Nanobody mutants against DhaS

The target is the dihydroxyacetone kinase transcriptional activator DhaS from Bacillota: MSSSLITRKALATSLKELMNDHPFNKITVKHIVDRCGLNRQTFYYHFQDIYDLLGWVYQSEAVESIAHYRSYSTWTQGFRRIFHYIENNKAFCLNTLNSLARNHLDHYLYSVTMGLMMDVVNEVSDRMKVREEDKKFIANFYALAFTGLVIQWMENGMNENPDRMIQKLNELLEGNFAKALHRYEHKPQ

Starting nanobody, numbered sequentially along the chain: QVQLVETGGGLVQAGGSLRLSCAASGNTSGIISYGWYRQAPGKQRELVAAIFRKGFTVYADSVQGRFTISRDNAKNAVYLQMNSLTPEDTAVYFCNAQKRWKDDDVPTRDYWGQGTQVTVSS

The two are predicted to dock like this:
């Protein structure tokens, strides 16, 4: 299994390096495998297409960085790591945003923030009687908002300091997770 | 079918450097990559660096910029230059080779060395 990971990392590294200099829409499987000395059969053994590889890069590099920050007390640190990932991979992420693969970046950001928000909502509601569908509605609202703010920040040139944005969000949302859940507590089905 | 022997491990002070060597012997045709892995006590073996036929390299994030993998095809040798070492780099370092199966494009087979100890003192 370690050999499978090394090959996937090689393909991922090749794609990321190509995206520094070429639009995602013009990169082919041949470009990727030629750069790392592999072949098309090796690529298709691991990934269905270049979009599948791109999704794997976002999942493996960013999701694991926030895995330890999914509680009510640490969620802002998880969100901060998403901003810092994008800043450290600016060309790669902007290339994605400006390509036909944009929906994969959108989906990735939503999936990460939704997972983080569900864990926070579940923690805050641990001793409350709230329906699962209402928990998901609240988490979805926050996940969509956070995703939108990140995308807007990228579209505006990444000029605003992420720490300041996160501080404003923390102040705006102080106490609001519990208040939102409480409004749905004890509701009939 | 492929034998890998590591050398160059030892004790070094934090901030120091070491160069690991891996000599490959046997039937080395069909090898597509060489890699270095490490395993600290109580931890799982992790990828450090790998090098592919055309010189393409990959590195773990924790060693990026400090370690350099290289190869010498004439000597069937692979090297890991380790600079700016910290106590967190202390581990047994293993050489790895991936070799292609004959006659098809199925997944490769792994070959491993016995490992060489690297200890970084504070």
């Amino acid at each position: 299994m370690s050999s499978s990971l090394i090959t996937r990392k090689a393909l991922a590294t090749s794609l990321k390096e190509l995206m520094n200099d070429h639009p995602f829409n013009k990169i082919t499987v041949k470009h990727i495998v030629d750069r790392c000395g592999l072949n098309r059969q090796t690529f298709y053994y691991h990934f269905q297409d270049i979009y599948d590889l791109l999704g794997w890069v976002y999942q493996s590099e960013a999701v694991e960085s926030i895995a330890h920050y999914r509680s009510y007390s640490t969620w802002t640190q998880g969100f901060r790591r998403i901003f810092h990932y994008i800043e450290n991979n600016k060309a790669f992420c902007l290339n994605t945003l400006n390509s036909l693969a944009r929906n994969h970046l959108d989906h990735y950001l939503y999936s990460v923030t939704m997972g983080l928000m569900m864990d926070v909502v579940n923690e805050v509601s641990d001793r409350m009687k709230v329906r699962e569908e209402d928990k998901k509605f609240i988490a979805n609202f926050y996940a969509l908002a956070f995703t939108g703010l990140v995308i807007q920040w990228m579209e505006n040139g990444m000029n605003e300091n992420p720490d300041r944005m996160i501080q404003k969000l923390n102040e705006l949302l102080e106490g609001n997770f519990a208040k939102a859940l409480h409004r749905y507590e004890h509701k009939p089905q | 079918q492929v034998q890998l022997v590591e050398t160059g491990g030892g004790l070094v002070q934090a901030g120091g450097s070491l160069r690991l060597s891996c000599a490959a012997s046997g039937n080395t045709s069909g090898i597509i990559s060489y890699g270095w892995y490490r395993q600290a006590p109580g931890k799982q073996r992790e990828l450090v660096a790998a090098i592919f036929r055309k010189g393409f390299t990959v590195y773990a994030d924790s060693v990026q910029g400090r370690f350099t993998i290289s190869r010498d095809n004439a000597k069937n040798a692979v090297y890991l230059q380790m600079n700016s070492l910290t106590p967190e780099d202390t581990a047994v370092y293993f050489c790895n080779a991936q070799k292609r199966w004959k006659d098809d494009d199925v997944p490769t087979r792994d070959y491993w060395g016995q490992g060489t100890q690297v200890t970084v003192s504070s």

All structures and binding effects here are computed, not measured.

1. What do F52G and V58N do in CDR2, where binder Phe52 rests against target Ile6, Ala10 and Leu38, and binder Val58 against target Ala10 and Thr13? Result: The mutant ranks far worse than the starting design, which remains the reference. No reliable complex is modelled, plausibly because both changes remove nonpolar surface from a largely hydrophobic contact.

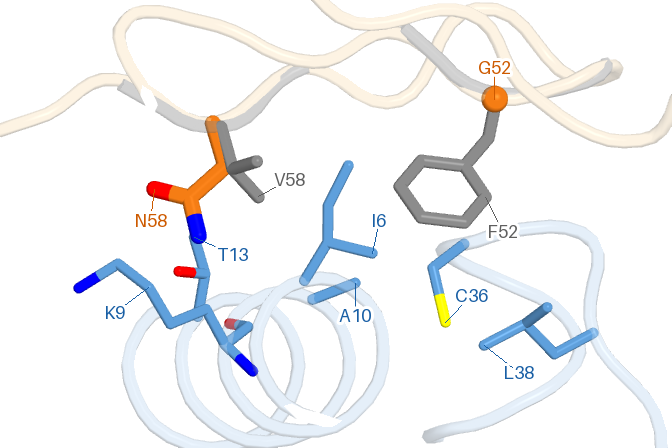
F52G and V58N on the reference pose, with old side chains gray, new ones orange, and target residues including Ile6, Ala10, Thr13 and Leu38 blue. Throughout, dashed lines are the polar contacts of just the one model drawn; some don't hold up in repeat predictions, and the text doesn't count them.

2. How do A50K, D105L and D110L fare together? Binder Ala50 touches target Ile6, while in CDR3 Asp105 has no steady partner and Asp110 hydrogen-bonds to target Ser3. Result: They are predicted to be very damaging, leaving no dependable pose. Lysine may crowd Ile6, and leucine's side chain cannot hydrogen-bond, but the effects cannot be separated.

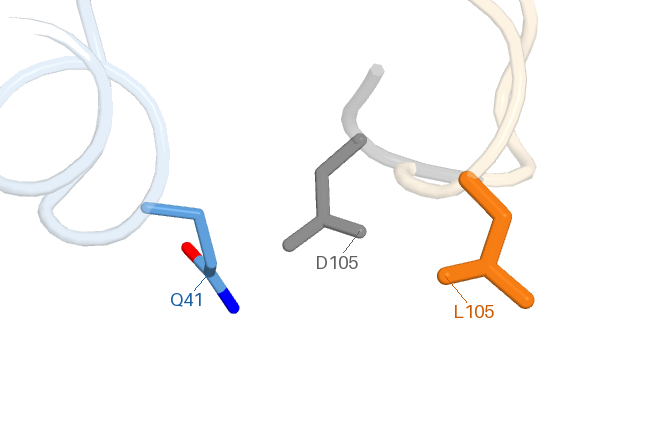
D105L on the reference pose, with target Gln41.

3. What about F52I with V58D, at the binder positions covering target Ile6, Ala10, Thr13 and Leu38? Result: This pair is computed to be strongly unfavorable, and its placement is uncertain. Burying aspartate's charge against the target helix could be costly, so isoleucine cannot be judged separately.

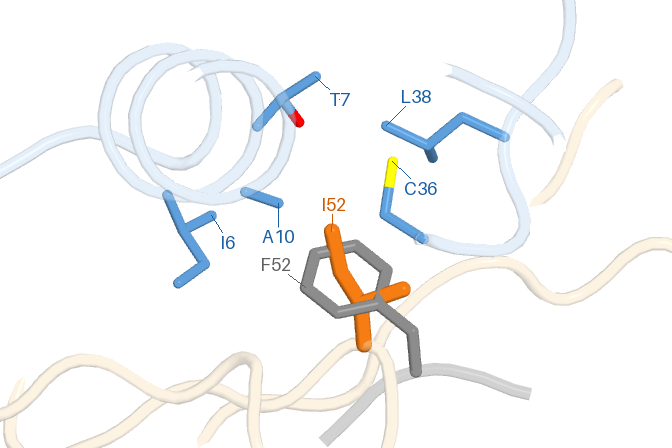
F52I with target Ile6, Ala10 and Leu38.

4. What does F52G do alone, removing the ring that meets target Ile6, Ala10 and Leu38? Result: It ranks far worse, with no convincing pose. The position appears to need a side chain, whether to cover this hydrophobic patch or to steady CDR2.

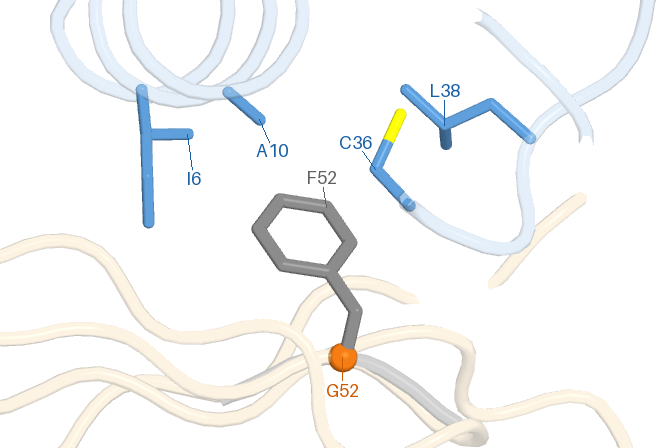
F52G on the reference pose, with target Ile6, Ala10 and Leu38.

5. Does D104N matter, at a CDR3 position without a steady target contact? Result: It is predicted to be tolerated, ranking about level, and is not kept. Asn104 only grazes target Gln41, suggesting that the charge matters little here.

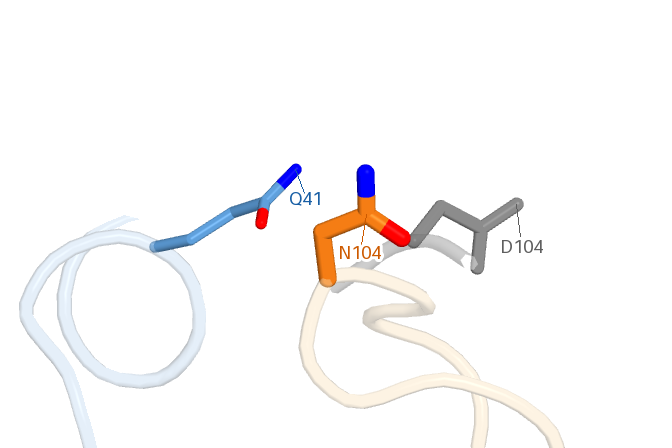
D104N near target Gln41, with the reference binder laid onto the new pose.

6. What follows from S33R in CDR1, where serine makes no consistent contact with the target? Result: The change is computed to be highly unfavorable, and no trustworthy complex emerges. There may be too little room for a long, charged side chain.

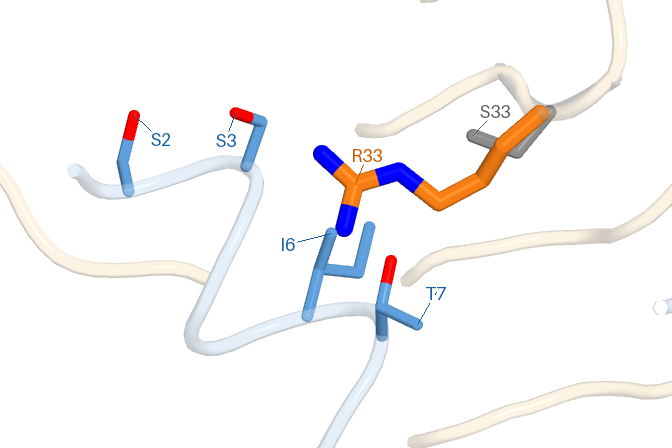
S33R on the reference pose, with target Ser2, Ser3, Ile6 and Thr7.

7. How does the binder take F52Y and D110E, which alter the ring against target Ile6, Ala10 and Leu38 and the acid bonded to target Ser3? Result: The mutant ranks far worse and cannot be placed reliably. Tyrosine's added hydroxyl may suit the nonpolar patch poorly, though neither change is isolated.

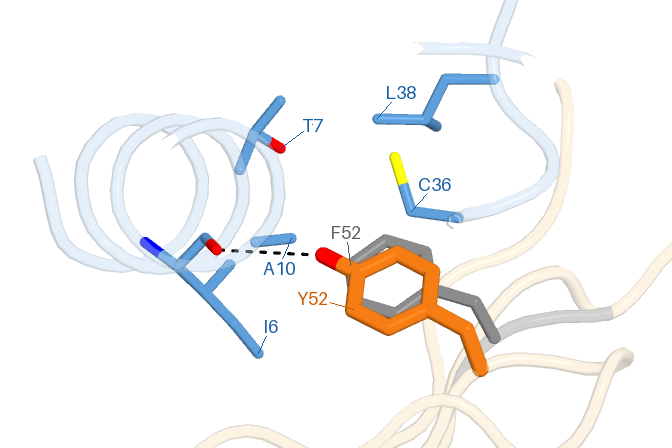
F52Y with target Ile6, Ala10 and Leu38.

8. What is the effect of I32T, R100D and D110G? Ile32 in CDR1 brushes target Leu38, Arg100 in CDR3 brushes target Asn39, and binder Asp110 bonds to target Ser3. Result: The set is predicted to be damaging, with an uncertain pose. Removing the hydrogen-bonding acid or reversing the charge at binder position 100 could each contribute.

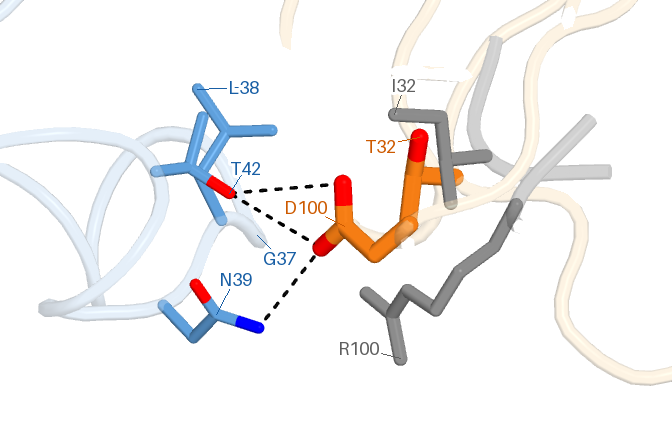
I32T and R100D with target Gly37, Leu38, Asn39 and Thr42.

9. What happens when F52V accompanies D110E, replacing the ring on target Ile6, Ala10 and Leu38 and lengthening the acid at target Ser3? Result: The mutant ranks better and becomes the reference. Val52 contacts target Leu38, while Glu110 lies against Ser3 and hydrogen-bonds to its backbone. Binder Leu47 and Phe56 gain contacts with target Leu5 and Glu17, respectively. Since D110E also accompanied tyrosine, valine seems the better fit, perhaps letting the surfaces settle together.

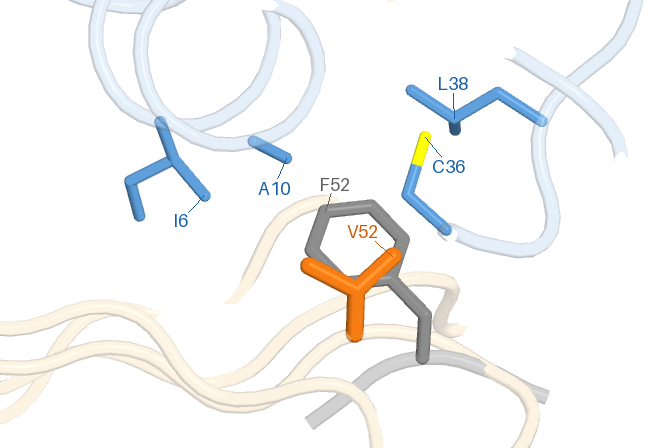
F52V with target Ile6, Ala10 and Leu38.

10. What does Q98I do in CDR3, where glutamine hydrogen-bonds to the backbone of target Ser3? Result: It is predicted to be severely damaging, and no credible pose is found. Isoleucine's branched, nonpolar side chain cannot make that bond, a likely part of the cost.

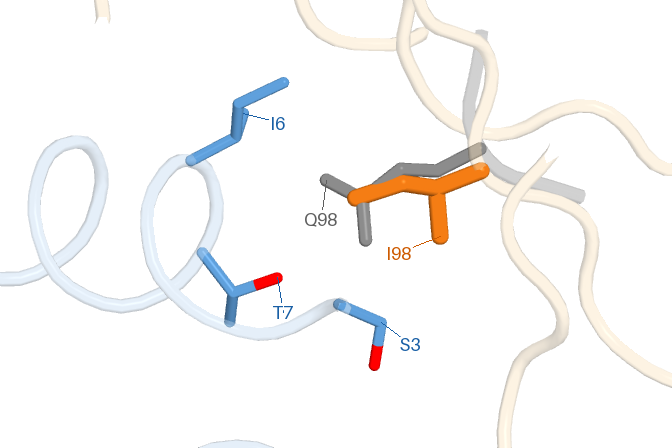
Q98I with target Ser3, Ile6 and Thr7.

11. How do V58Y, P107G and E110S combine? Binder Val58 meets target Lys9, Ala10 and Thr13, Pro107 in CDR3 skims target Tyr45, and binder Glu110 bonds to target Ser3. Result: Together they rank far worse, without a dependable pose. Tyrosine may be too bulky against the helix, and serine too short to reach Ser3.

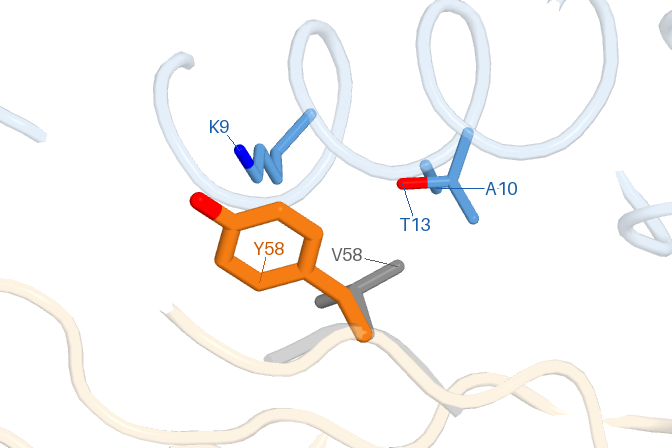
V58Y on the reference pose, with target Lys9, Ala10 and Thr13.

12. And P107G alone, replacing the proline that lightly touches target Tyr45? Result: It is computed to be about neutral and is not kept. Gly107 has no steady contact, so the proline seems dispensable, pointing to the other changes as the previous mutant's trouble.

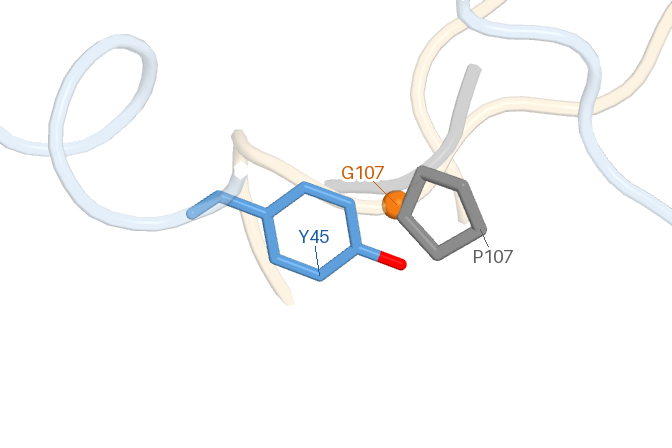
P107G with target Tyr45.

13. What comes of V52L, where the binder's valine leans on target Leu38? Result: The change is predicted to be advantageous and joins the reference. Leu52 reaches target Ala10 as well as Leu38. Its extra carbon probably fills the hydrophobic patch more fully without the bulk of a ring.

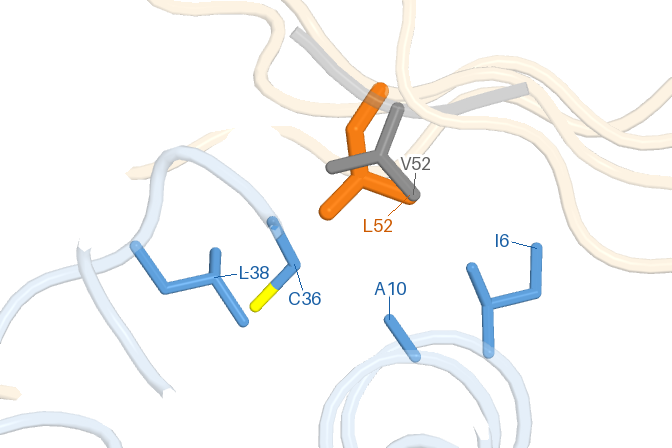
V52L with target Ile6, Ala10 and Leu38.

14. How does L52F fare with P107S, when binder Leu52 touches target Ala10 and Leu38, and binder Pro107 grazes target Tyr45? Result: The pair ranks far worse. Phe52 adds target Ile6 and binder Asp105 gains target Thr42, but Ser107 has no steady partner and binder Leu47 loses target Leu5. Because glycine was tolerated at 107, the ring is the likelier cause, perhaps shifting how the binder sits despite its wider reach.

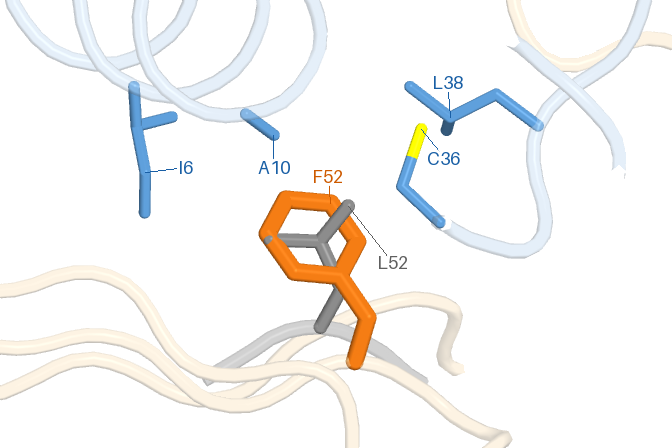
L52F with target Ile6, Ala10 and Leu38.

15. Does V58I make a difference, where the binder's valine sits against target Lys9, Ala10 and Thr13? Result: It ranks about the same, so the reference stands. Ile58 keeps those partners and adds target Ile6, showing that an extra contact need not improve the prediction.

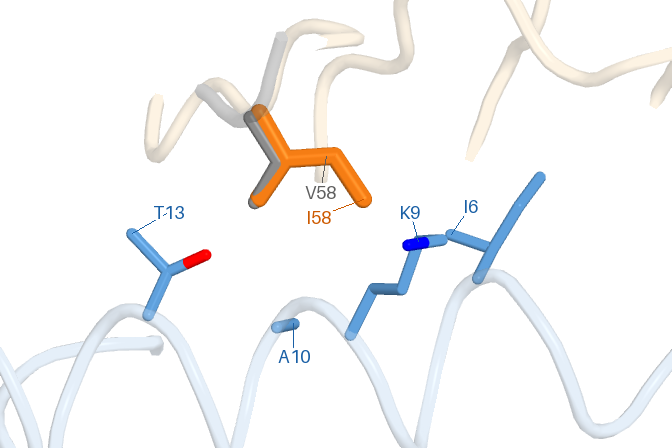
V58I with target Ile6, Lys9, Ala10 and Thr13.

16. What if S33A, V58I and D104N come together? Binder Ser33 brushes target Ile6, binder Val58 meets target Lys9, Ala10 and Thr13, and the backbone of binder Asp104 hydrogen-bonds to target Gln41. Result: The combination is computed to be favorable, and all three are carried forward. Ala33 still only brushes Ile6, Ile58 now reaches it, and binder Asn104 and Val106 rest against Gln41. V58I and D104N were each neutral alone, the latter on an earlier reference, so the gain may come from alanine or from the changes acting jointly.

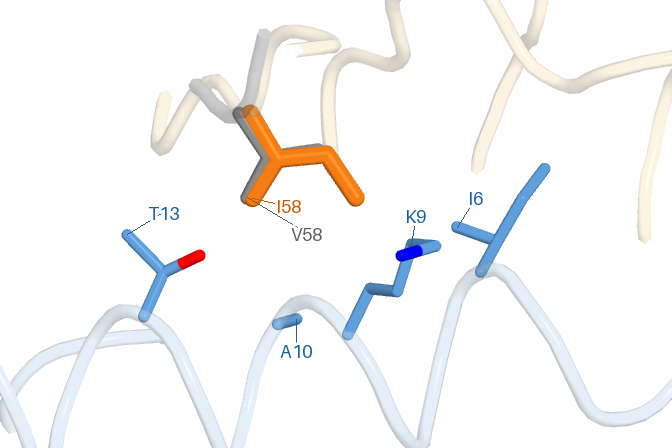
V58I with target Ile6, Lys9, Ala10 and Thr13.

17. What do I58L and E110Y bring? Binder Ile58 spans target Ile6, Lys9, Ala10 and Thr13, while binder Glu110 touches target Ser2 and Ser3, bonding to the latter's backbone. Result: They are predicted to be very damaging and are dropped. Leu58 keeps the same partners, and Tyr110 bonds to the backbone of target Ser3 and Ser4 but no longer lies against Ser2. Binder Val106 loses target Gln41 and Thr42. Tyrosine might displace CDR3, though the contacts do not establish which change is responsible.

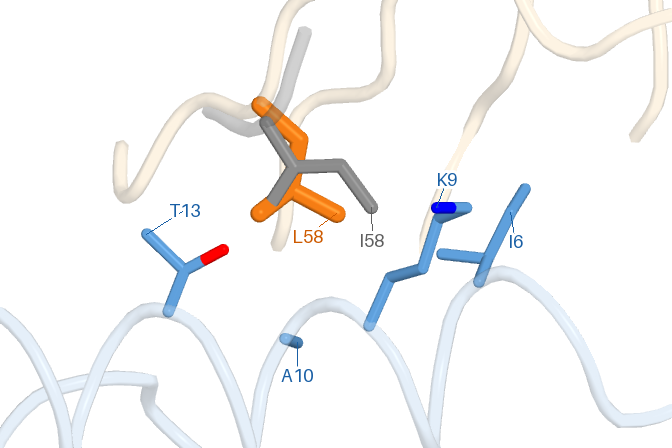
I58L with target Ile6, Lys9, Ala10 and Thr13.

The best design is mutant 16, which carries S33A, F52L, V58I, D104N and D110E. It ranks far better than the start, and its interface is predicted with moderate confidence.

Final sequence: QVQLVETGGGLVQAGGSLRLSCAASGNTSGIIAYGWYRQAPGKQRELVAAILRKGFTIYADSVQGRFTISRDNAKNAVYLQMNSLTPEDTAVYFCNAQKRWKDNDVPTREYWGQGTQVTVSS

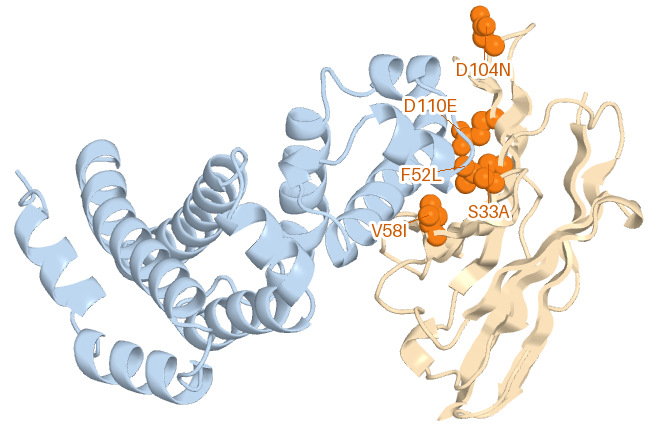
The final complex, with the target pale blue, the binder pale orange, and side chains that differ from the start as orange spheres.

What does DhaS want from a binder? The predictions favor nonpolar cover for the target helix around Ile6, Ala10 and Thr13 and for the nearby loop residue Leu38. Binder framework residues Tyr37 and Leu47 supply it, together with Ala50, Leu52, Phe56 and Ile58 in CDR2. Position 52 gives the clearest lesson: a medium-sized aliphatic side chain does well, with leucine ahead of valine. At 58, the beta-branched valine and isoleucine both serve.

Beside this patch, the predictions favor polar side chains able to reach the backbone of target Ser3, as binder Gln98 and Glu110 can. Binder Asn104 and Val106 extend the interface to target Gln41, while position 107 appears to matter little.

They disfavor glycine at binder position 52, arginine at 33 and isoleucine at 98. On weaker evidence from combined changes, they also argue against aromatic rings at 52, lysine at 50, polar or bulky residues at 58, and giving up the acid at 110.